The target is a PRC-barrel domain-containing protein from Methanosarcina. Its binding site centres on a valine-rich strand and the loop that follows, bordered by neighbouring strands and a short helix near the N-terminus.

Target sequence: MSKEFAKNLFNKQVMATDGTEIGTLSNVVVEIKGGNIIDMVVAPNVNLDTSRYRKADNFILIPFDSVSAIKDYIIIDKMKAKTS

The binder is a nanobody of 125 residues, starting as: QVQLQESGGGLVQAGGSLRLSCTTSGFTSSIGVISWFRQAPGEEREFVGAIRTKSGSTDYADSVKGRFTISRDNAKNTFYLQMNSLKTEDTAVYYCAAAKPFAGGNPDYYLLDYWGQGTQVTVSS

Co-folded model of the target and the binder:
Amino acid sequence: MSKEFAKNLFNKQVMATDGTEIGTLSNVVVEIKGGNIIDMVVAPNVNLDTSRYRKADNFILIPFDSVSAIKDYIIIDKMKAKTS
Amino acid sequence: QVQLQESGGGLVQAGGSLRLSCTTSGFTSSIGVISWFRQAPGEEREFVGAIRTKSGSTDYADSVKGRFTISRDNAKNTFYLQMNSLKTEDTAVYYCAAAKPFAGGNPDYYLLDYWGQGTQVTVSS
């Protein structure tokens, strides 16, 4: 079954479960077979230490499976979002 | 530089058919996929289907499989969404988007960089 965009994701703020402000959703990486979201492309907040996140240009990449909730904010688990 | 314009929306009775067009300008070989999404009032954007611009292979959401078909005209500037056996739940604004390959190594991964402004489809019972 193909995946659909869940919730209104564009331009939402991204926060960690511990309250850390991560940044703003800028784009998504999709797997075209079925339209599944693989990663979120996030413009990081200026104060965020990005050293342990995957990067693309000036953005960080956060796997969509790290999302724990989508309400007014996209809530992520930092342990699942970081590379190491 | 890539610009997308949807057209062909309108009012149609359930069971009817409609063909949407996505006219592209500034199209480059870096664009690997044209995809269709839709958004009903108060809902999130939903994937409808996609066509790979090189091979012409297509993929569809389960909700439209067998009813909708994506194709490309021979001039390669226009992509179509043929919608058959329309249902009231197909009512939405339909968007086309152009996607370029994501540089993360997987050839099936894309960024949705360019969007049209949408065309309204209303299916009445």

Target and binder are modelled together by computer, so every structure and outcome here is a prediction rather than a measurement. Numbering runs sequentially along each chain and follows no antibody scheme. Each mutant makes one replacement in the baseline, the best nanobody so far.

## Mutant 1: position 102

What happens if we change phenylalanine 102 to tyrosine, where the binder's CDR3 loop rests on target Val29 and Leu61? The ranking is essentially unchanged, and the baseline stays. Tyrosine keeps Val29 but loses Leu61, suggesting that this contact matters little.

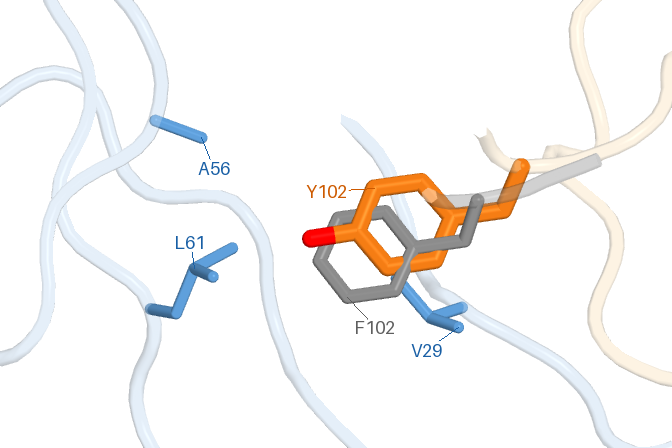
Phenylalanine 102 (gray) to tyrosine (orange), with target Val29, Ala56 and Leu61 in blue. The close-ups each come from a single predicted structure, whose polar contacts are dashed; the text counts only contacts that most of the models share.

## Mutant 2: position 108

In CDR3, Asp108 forms a backbone-to-backbone hydrogen bond with target Ile32. How does aspartate 108 to tryptophan fare? It ranks worse, and no reliable bound arrangement emerges. A bulky ring may disturb the loop shape that backbone pairing requires.

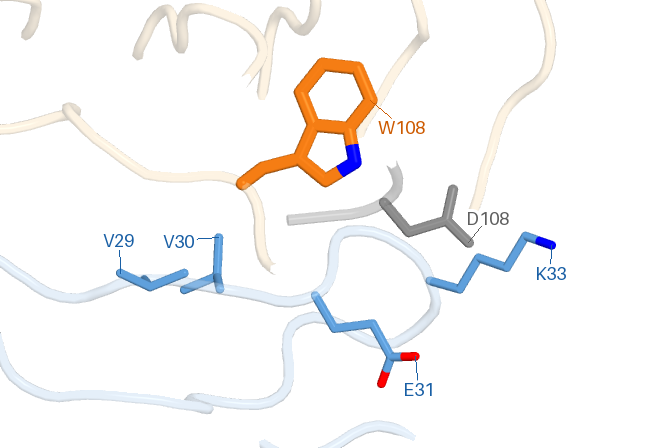
Aspartate 108 to tryptophan, overlaid on the baseline pose, with target Val29, Val30, Glu31 and Lys33.

## Mutant 3: position 108

And aspartate 108 to tyrosine, at the same backbone link to target Ile32? This too is a predicted loss. Its placement is uncertain, but a smaller ring seems not to suit the position either.

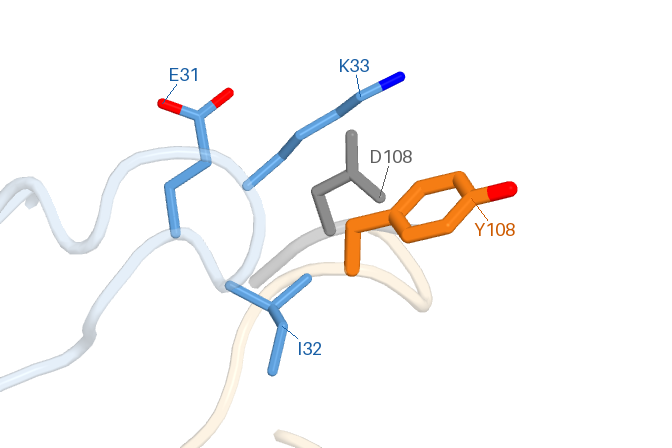
Aspartate 108 to tyrosine, beside target Glu31, Ile32 and Lys33.

## Mutant 4: position 112

Leu112 of CDR3 lies against target Phe5 and Val30. What would you expect from leucine 112 to phenylalanine? The mutant ranks higher and becomes the baseline. The binder shifts: Phe112 meets target Val30 and Ile32 and makes a backbone hydrogen bond with Asn27, while binder Trp115 reaches target Phe10. The broad ring probably fills this hydrophobic patch more fully.

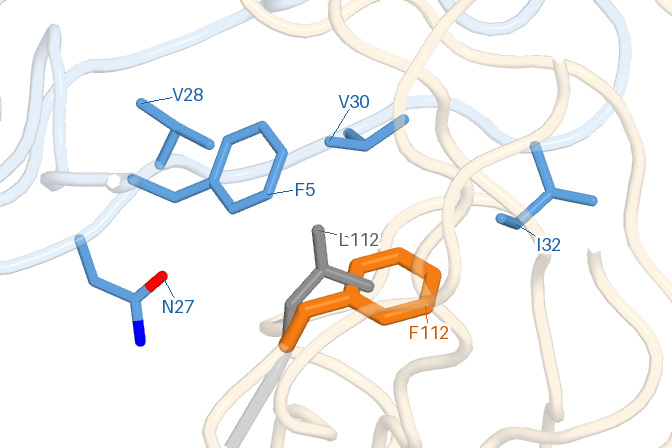
Leucine 112 to phenylalanine, among target Phe5, Asn27, Val28, Val30 and Ile32.

## Mutant 5: position 109

Tyr109 of CDR3 spans target Val29, Glu31 and Ile38. What does tyrosine 109 to valine do? Predicted binding is weaker. Valine keeps the first two contacts but appears too short for Ile38. Elsewhere, binder Arg45 and Arg52 pick up target Ala6 and Ile32 respectively, while binder Phe47 loses target Gly34.

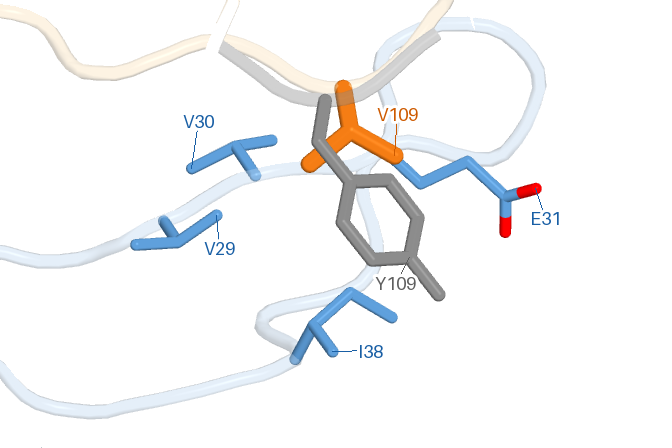
Tyrosine 109 to valine, with target Val29, Val30, Glu31 and Ile38.

## Mutant 6: position 112

What about phenylalanine 112 to threonine, where the baseline touches target Val30 and Ile32 and bonds to Asn27? The predicted loss is large, with no dependable pose. A small, polar side chain presumably cannot cover the nonpolar surface beneath the ring.

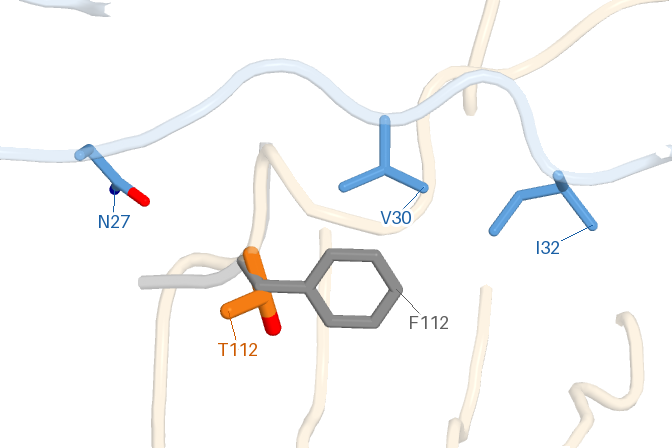
Phenylalanine 112 to threonine, overlaid on the baseline pose, with target Asn27, Val30 and Ile32.

## Mutant 7: position 109

Changing tyrosine 109 to phenylalanine removes a hydroxyl from the ring lying on target Val29, Glu31 and Ile38. Does it matter? Here it does: the mutant ranks lower. The binder shifts, yet the ring keeps the same partners, so the contacts do not explain the loss.

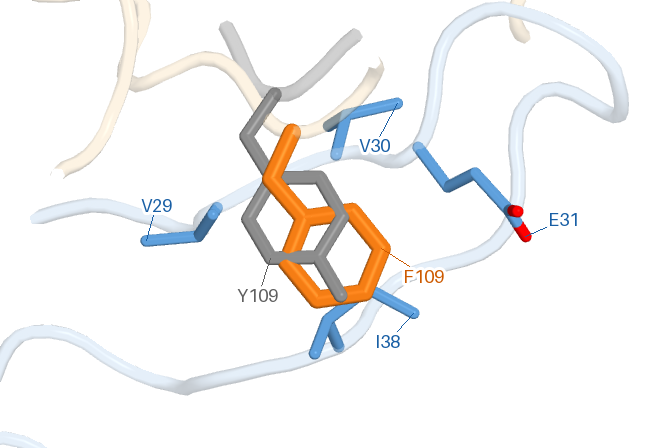
Tyrosine 109 to phenylalanine, with target Val29, Val30, Glu31 and Ile38.

## Mutant 8: position 59

Over in CDR2, Asp59 sits against target Ile32 and Lys33. How does aspartate 59 to tryptophan compare? It is a far poorer predicted binder and cannot be placed with confidence. Tryptophan may crowd the target loop, and it removes a negative charge that plausibly suits the lysine.

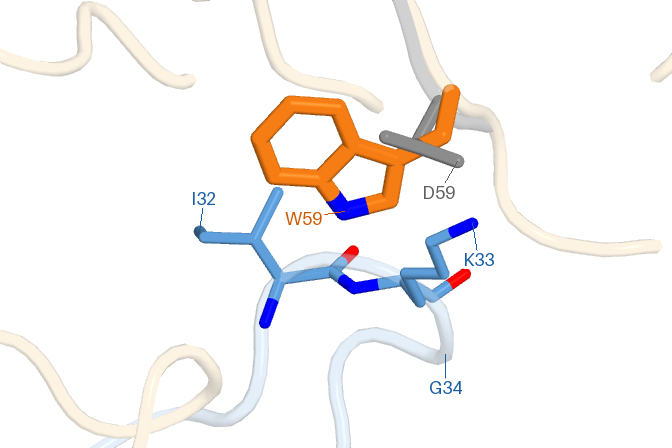
Aspartate 59 to tryptophan, overlaid on the baseline pose, with target Ile32, Lys33 and Gly34.

## Mutant 9: position 111

Leu111 of CDR3 contacts target Asn27 and Val29. What comes of leucine 111 to isoleucine? It brings a predicted gain and joins the baseline. Its partners are unchanged, though binder Phe47 now touches target Ile32. Isoleucine branches close to the backbone and favors extended conformations, so it may steady CDR3 alongside the target strand.

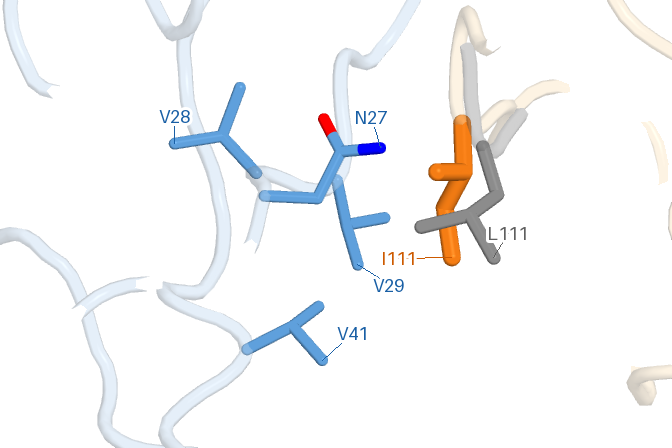
Leucine 111 to isoleucine, near target Asn27, Val28, Val29 and Val41.

## Mutant 10: position 108

Binder Asp108 still bonds to target Ile32, and now touches Lys33 and lies near the negatively charged Glu31. Where does aspartate 108 to glutamate rank? Far lower, with no trustworthy pose. The longer side chain might increase repulsion, but since neutral rings also lost, aspartate's compact shape may be what counts.

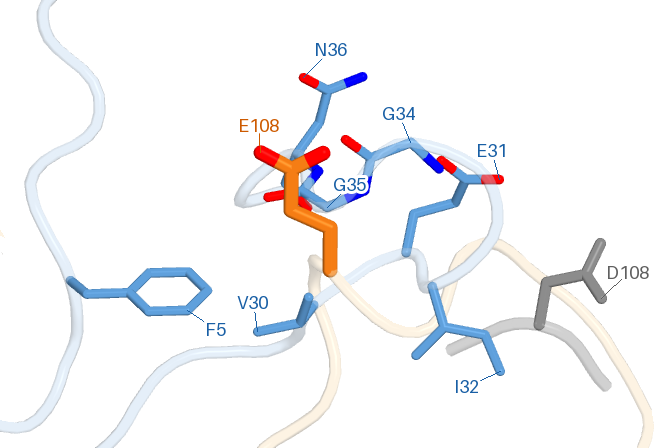
Aspartate 108 to glutamate, overlaid on the baseline pose, with target residues including Glu31, Ile32 and Gly34.

## Mutant 11: position 112

With Phe112 resting on target Val30 and Ile32, what if we return phenylalanine 112 to leucine? Predicted binding is much weaker, and the complex is poorly defined. Leucine did support a pose in the starting design, so the cost of losing the ring may depend on its neighbour, now Ile111.

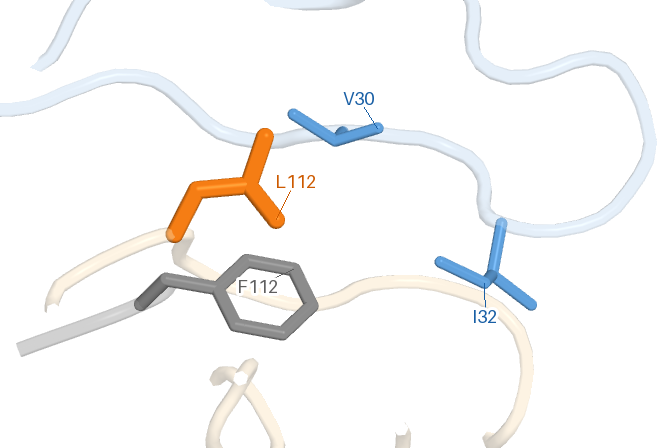
Phenylalanine 112 to leucine, beside target Val30 and Ile32.

## Mutant 12: position 109

Binder Tyr109 still covers target Val29, Glu31 and Ile38. How does tyrosine 109 to valine fare with Ile111 present? It ranks far worse. Valine retains only Glu31, and binder Ile111 also loses target Val29, suggesting that these CDR3 side chains support each other's packing.

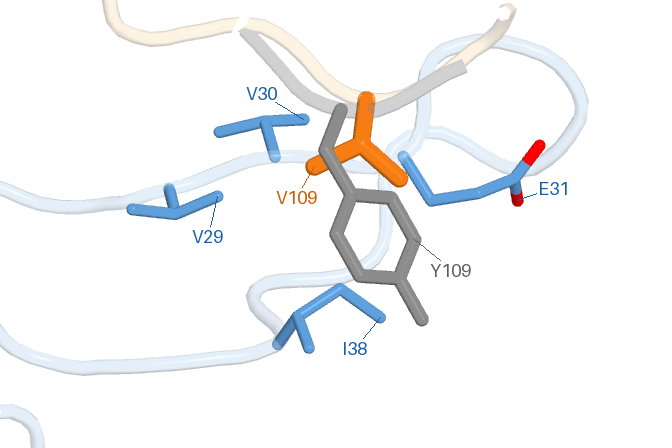
Tyrosine 109 to valine, near target Val29, Val30, Glu31 and Ile38.

## Mutant 13: position 109

What does tyrosine 109 to arginine do on that same patch of target Val29, Glu31 and Ile38? The ranking holds about level, so tyrosine stays. Arginine reaches the same residues and adds a salt bridge with Glu31, which is no longer close to binder Asp108. Reach seems more important than charge, perhaps because pairing charges means shedding water.

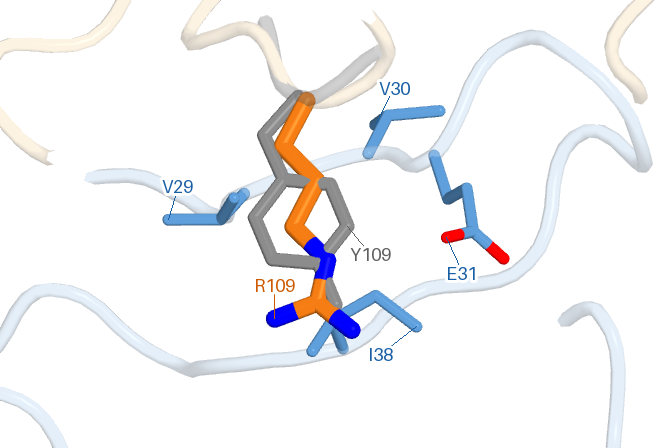
Tyrosine 109 to arginine, with target Val29, Val30, Glu31 and Ile38.

## Mutant 14: position 99

Ala99 of CDR3 has no consistent contact with the target. What follows from alanine 99 to methionine? This is a better predicted binder, and it becomes the baseline. Met99 reaches target Val30 and Ile32, probably filling spare hydrophobic space. Binder Phe112 trades target Ile32 for Phe5 and Phe10, and binder Arg45 gains target Ala6. Meanwhile, binder Phe47 leaves Ile32, and binder Asp113 loses its hydrogen bond to target Asn27.

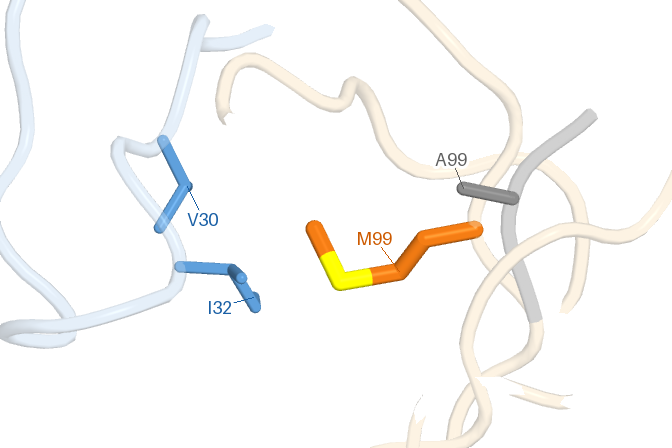
Alanine 99 to methionine, beside target Val30 and Ile32.

## Mutant 15: position 109

With Met99 in place and Tyr109 still on target Val29, Glu31 and Ile38, what does tyrosine 109 to phenylalanine do? Predicted binding is about the same, and the baseline stands. The contacts persist, so the hydroxyl appears dispensable in this setting, unlike in mutant 7.

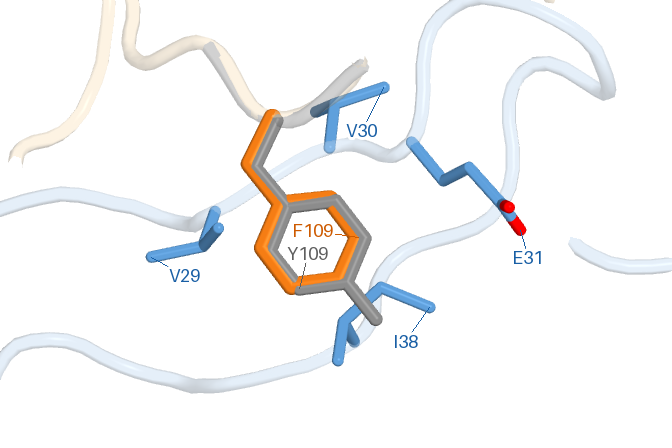
Tyrosine 109 to phenylalanine, near target Val29, Val30, Glu31 and Ile38.

## Mutant 16: position 111

How about isoleucine 111 to proline, where the binder meets target Asn27 and Val29? A large predicted loss follows, without a convincing pose. Proline restricts the backbone and lacks an amide hydrogen, so it may distort the pairing of neighbouring Tyr110 with target Val30.

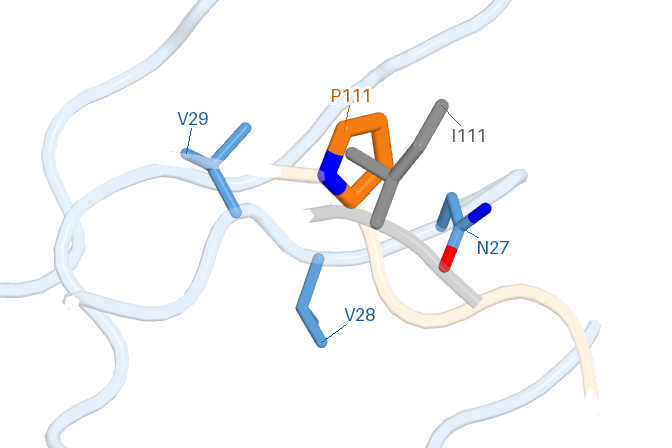
Isoleucine 111 to proline, with target Asn27, Val28 and Val29.

## Mutant 17: position 112

Binder Phe112 now sits among target Phe5, Phe10, Val28 and Val30, with a backbone hydrogen bond to Asn27. What would phenylalanine 112 to asparagine do? It ranks much lower. Only the hydrogen bond survives at this position, which points to lost hydrophobic packing. The binder also shifts: its Gln39 replaces Phe37 and Arg45 against target Phe5, and its Asp59 gains target Ile32.

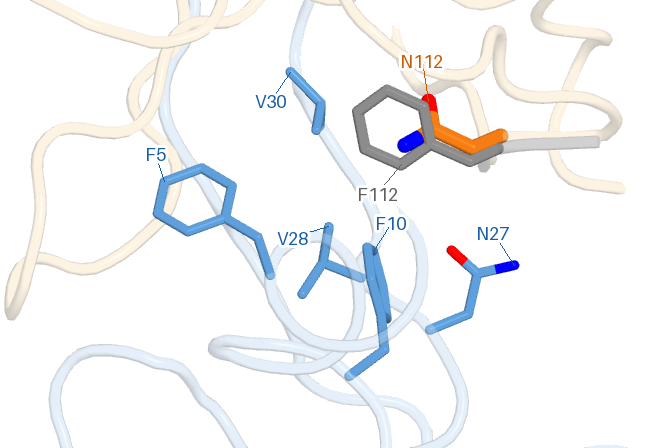
Phenylalanine 112 to asparagine, among target Phe5, Phe10, Asn27, Val28 and Val30.

## Mutant 18: position 52

Arg52 of CDR2 just grazes target Ile32 and Lys33. What is the effect of arginine 52 to glycine? Predicted binding is far weaker. Glycine makes no lasting contact, binder Asp59 loses target Lys33, and binder Arg45 loses target Ala6. Arginine may hold its neighbours in place, or glycine may make CDR2 too flexible.

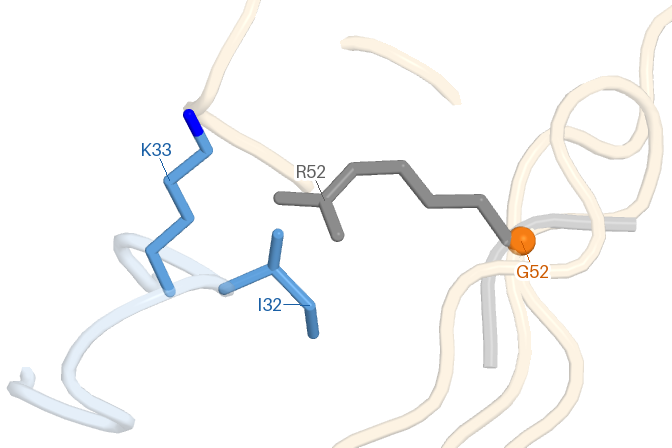
Arginine 52 to glycine, beside target Ile32 and Lys33.

## What does this target want?

The best design is mutant 14, combining leucine 112 to phenylalanine, leucine 111 to isoleucine and alanine 99 to methionine. It ranks far better than the start, and its interface is modelled with moderate confidence.

Final sequence: QVQLQESGGGLVQAGGSLRLSCTTSGFTSSIGVISWFRQAPGEEREFVGAIRTKSGSTDYADSVKGRFTISRDNAKNTFYLQMNSLKTEDTAVYYCAAMKPFAGGNPDYYIFDYWGQGTQVTVSS

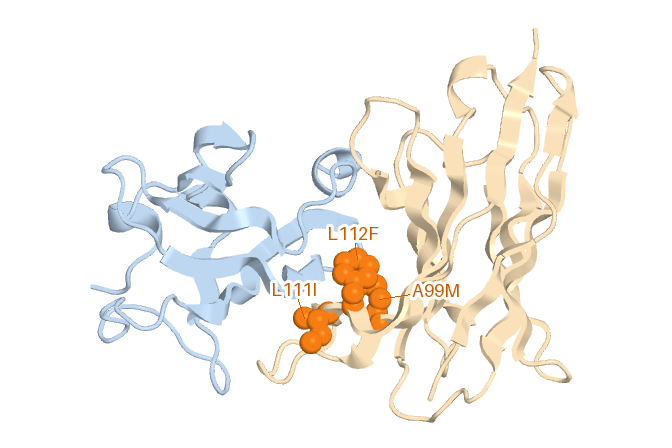
The final complex, with the target pale blue, the binder pale orange and the replaced side chains as orange spheres.

The predictions favor a CDR3 that runs along the target strand, with backbone hydrogen bonds from binder Asp108, Tyr110 and Phe112 to target Ile32, Val30 and Asn27 respectively. Hydrophobic side chains flank this pairing: phenylalanine at 112 and methionine at 99 around target Val30, and isoleucine at 111 over Val29. Position 109 needs enough reach for target Ile38. Tyrosine provides it, as does arginine, while phenylalanine matches tyrosine in only one setting. Position 102 accepts either ring tried. Framework Phe37, Arg45 and Phe47 gather around target Phe5, though no mutant tests them.

The predictions also favor keeping binder Asp108, Asp59 and Arg52. They weigh against large rings or glutamate at 108, tryptophan at 59, valine at 109, smaller or polar residues at 112, and replacements likely to unsettle the backbone, namely proline at 111 and glycine at 52.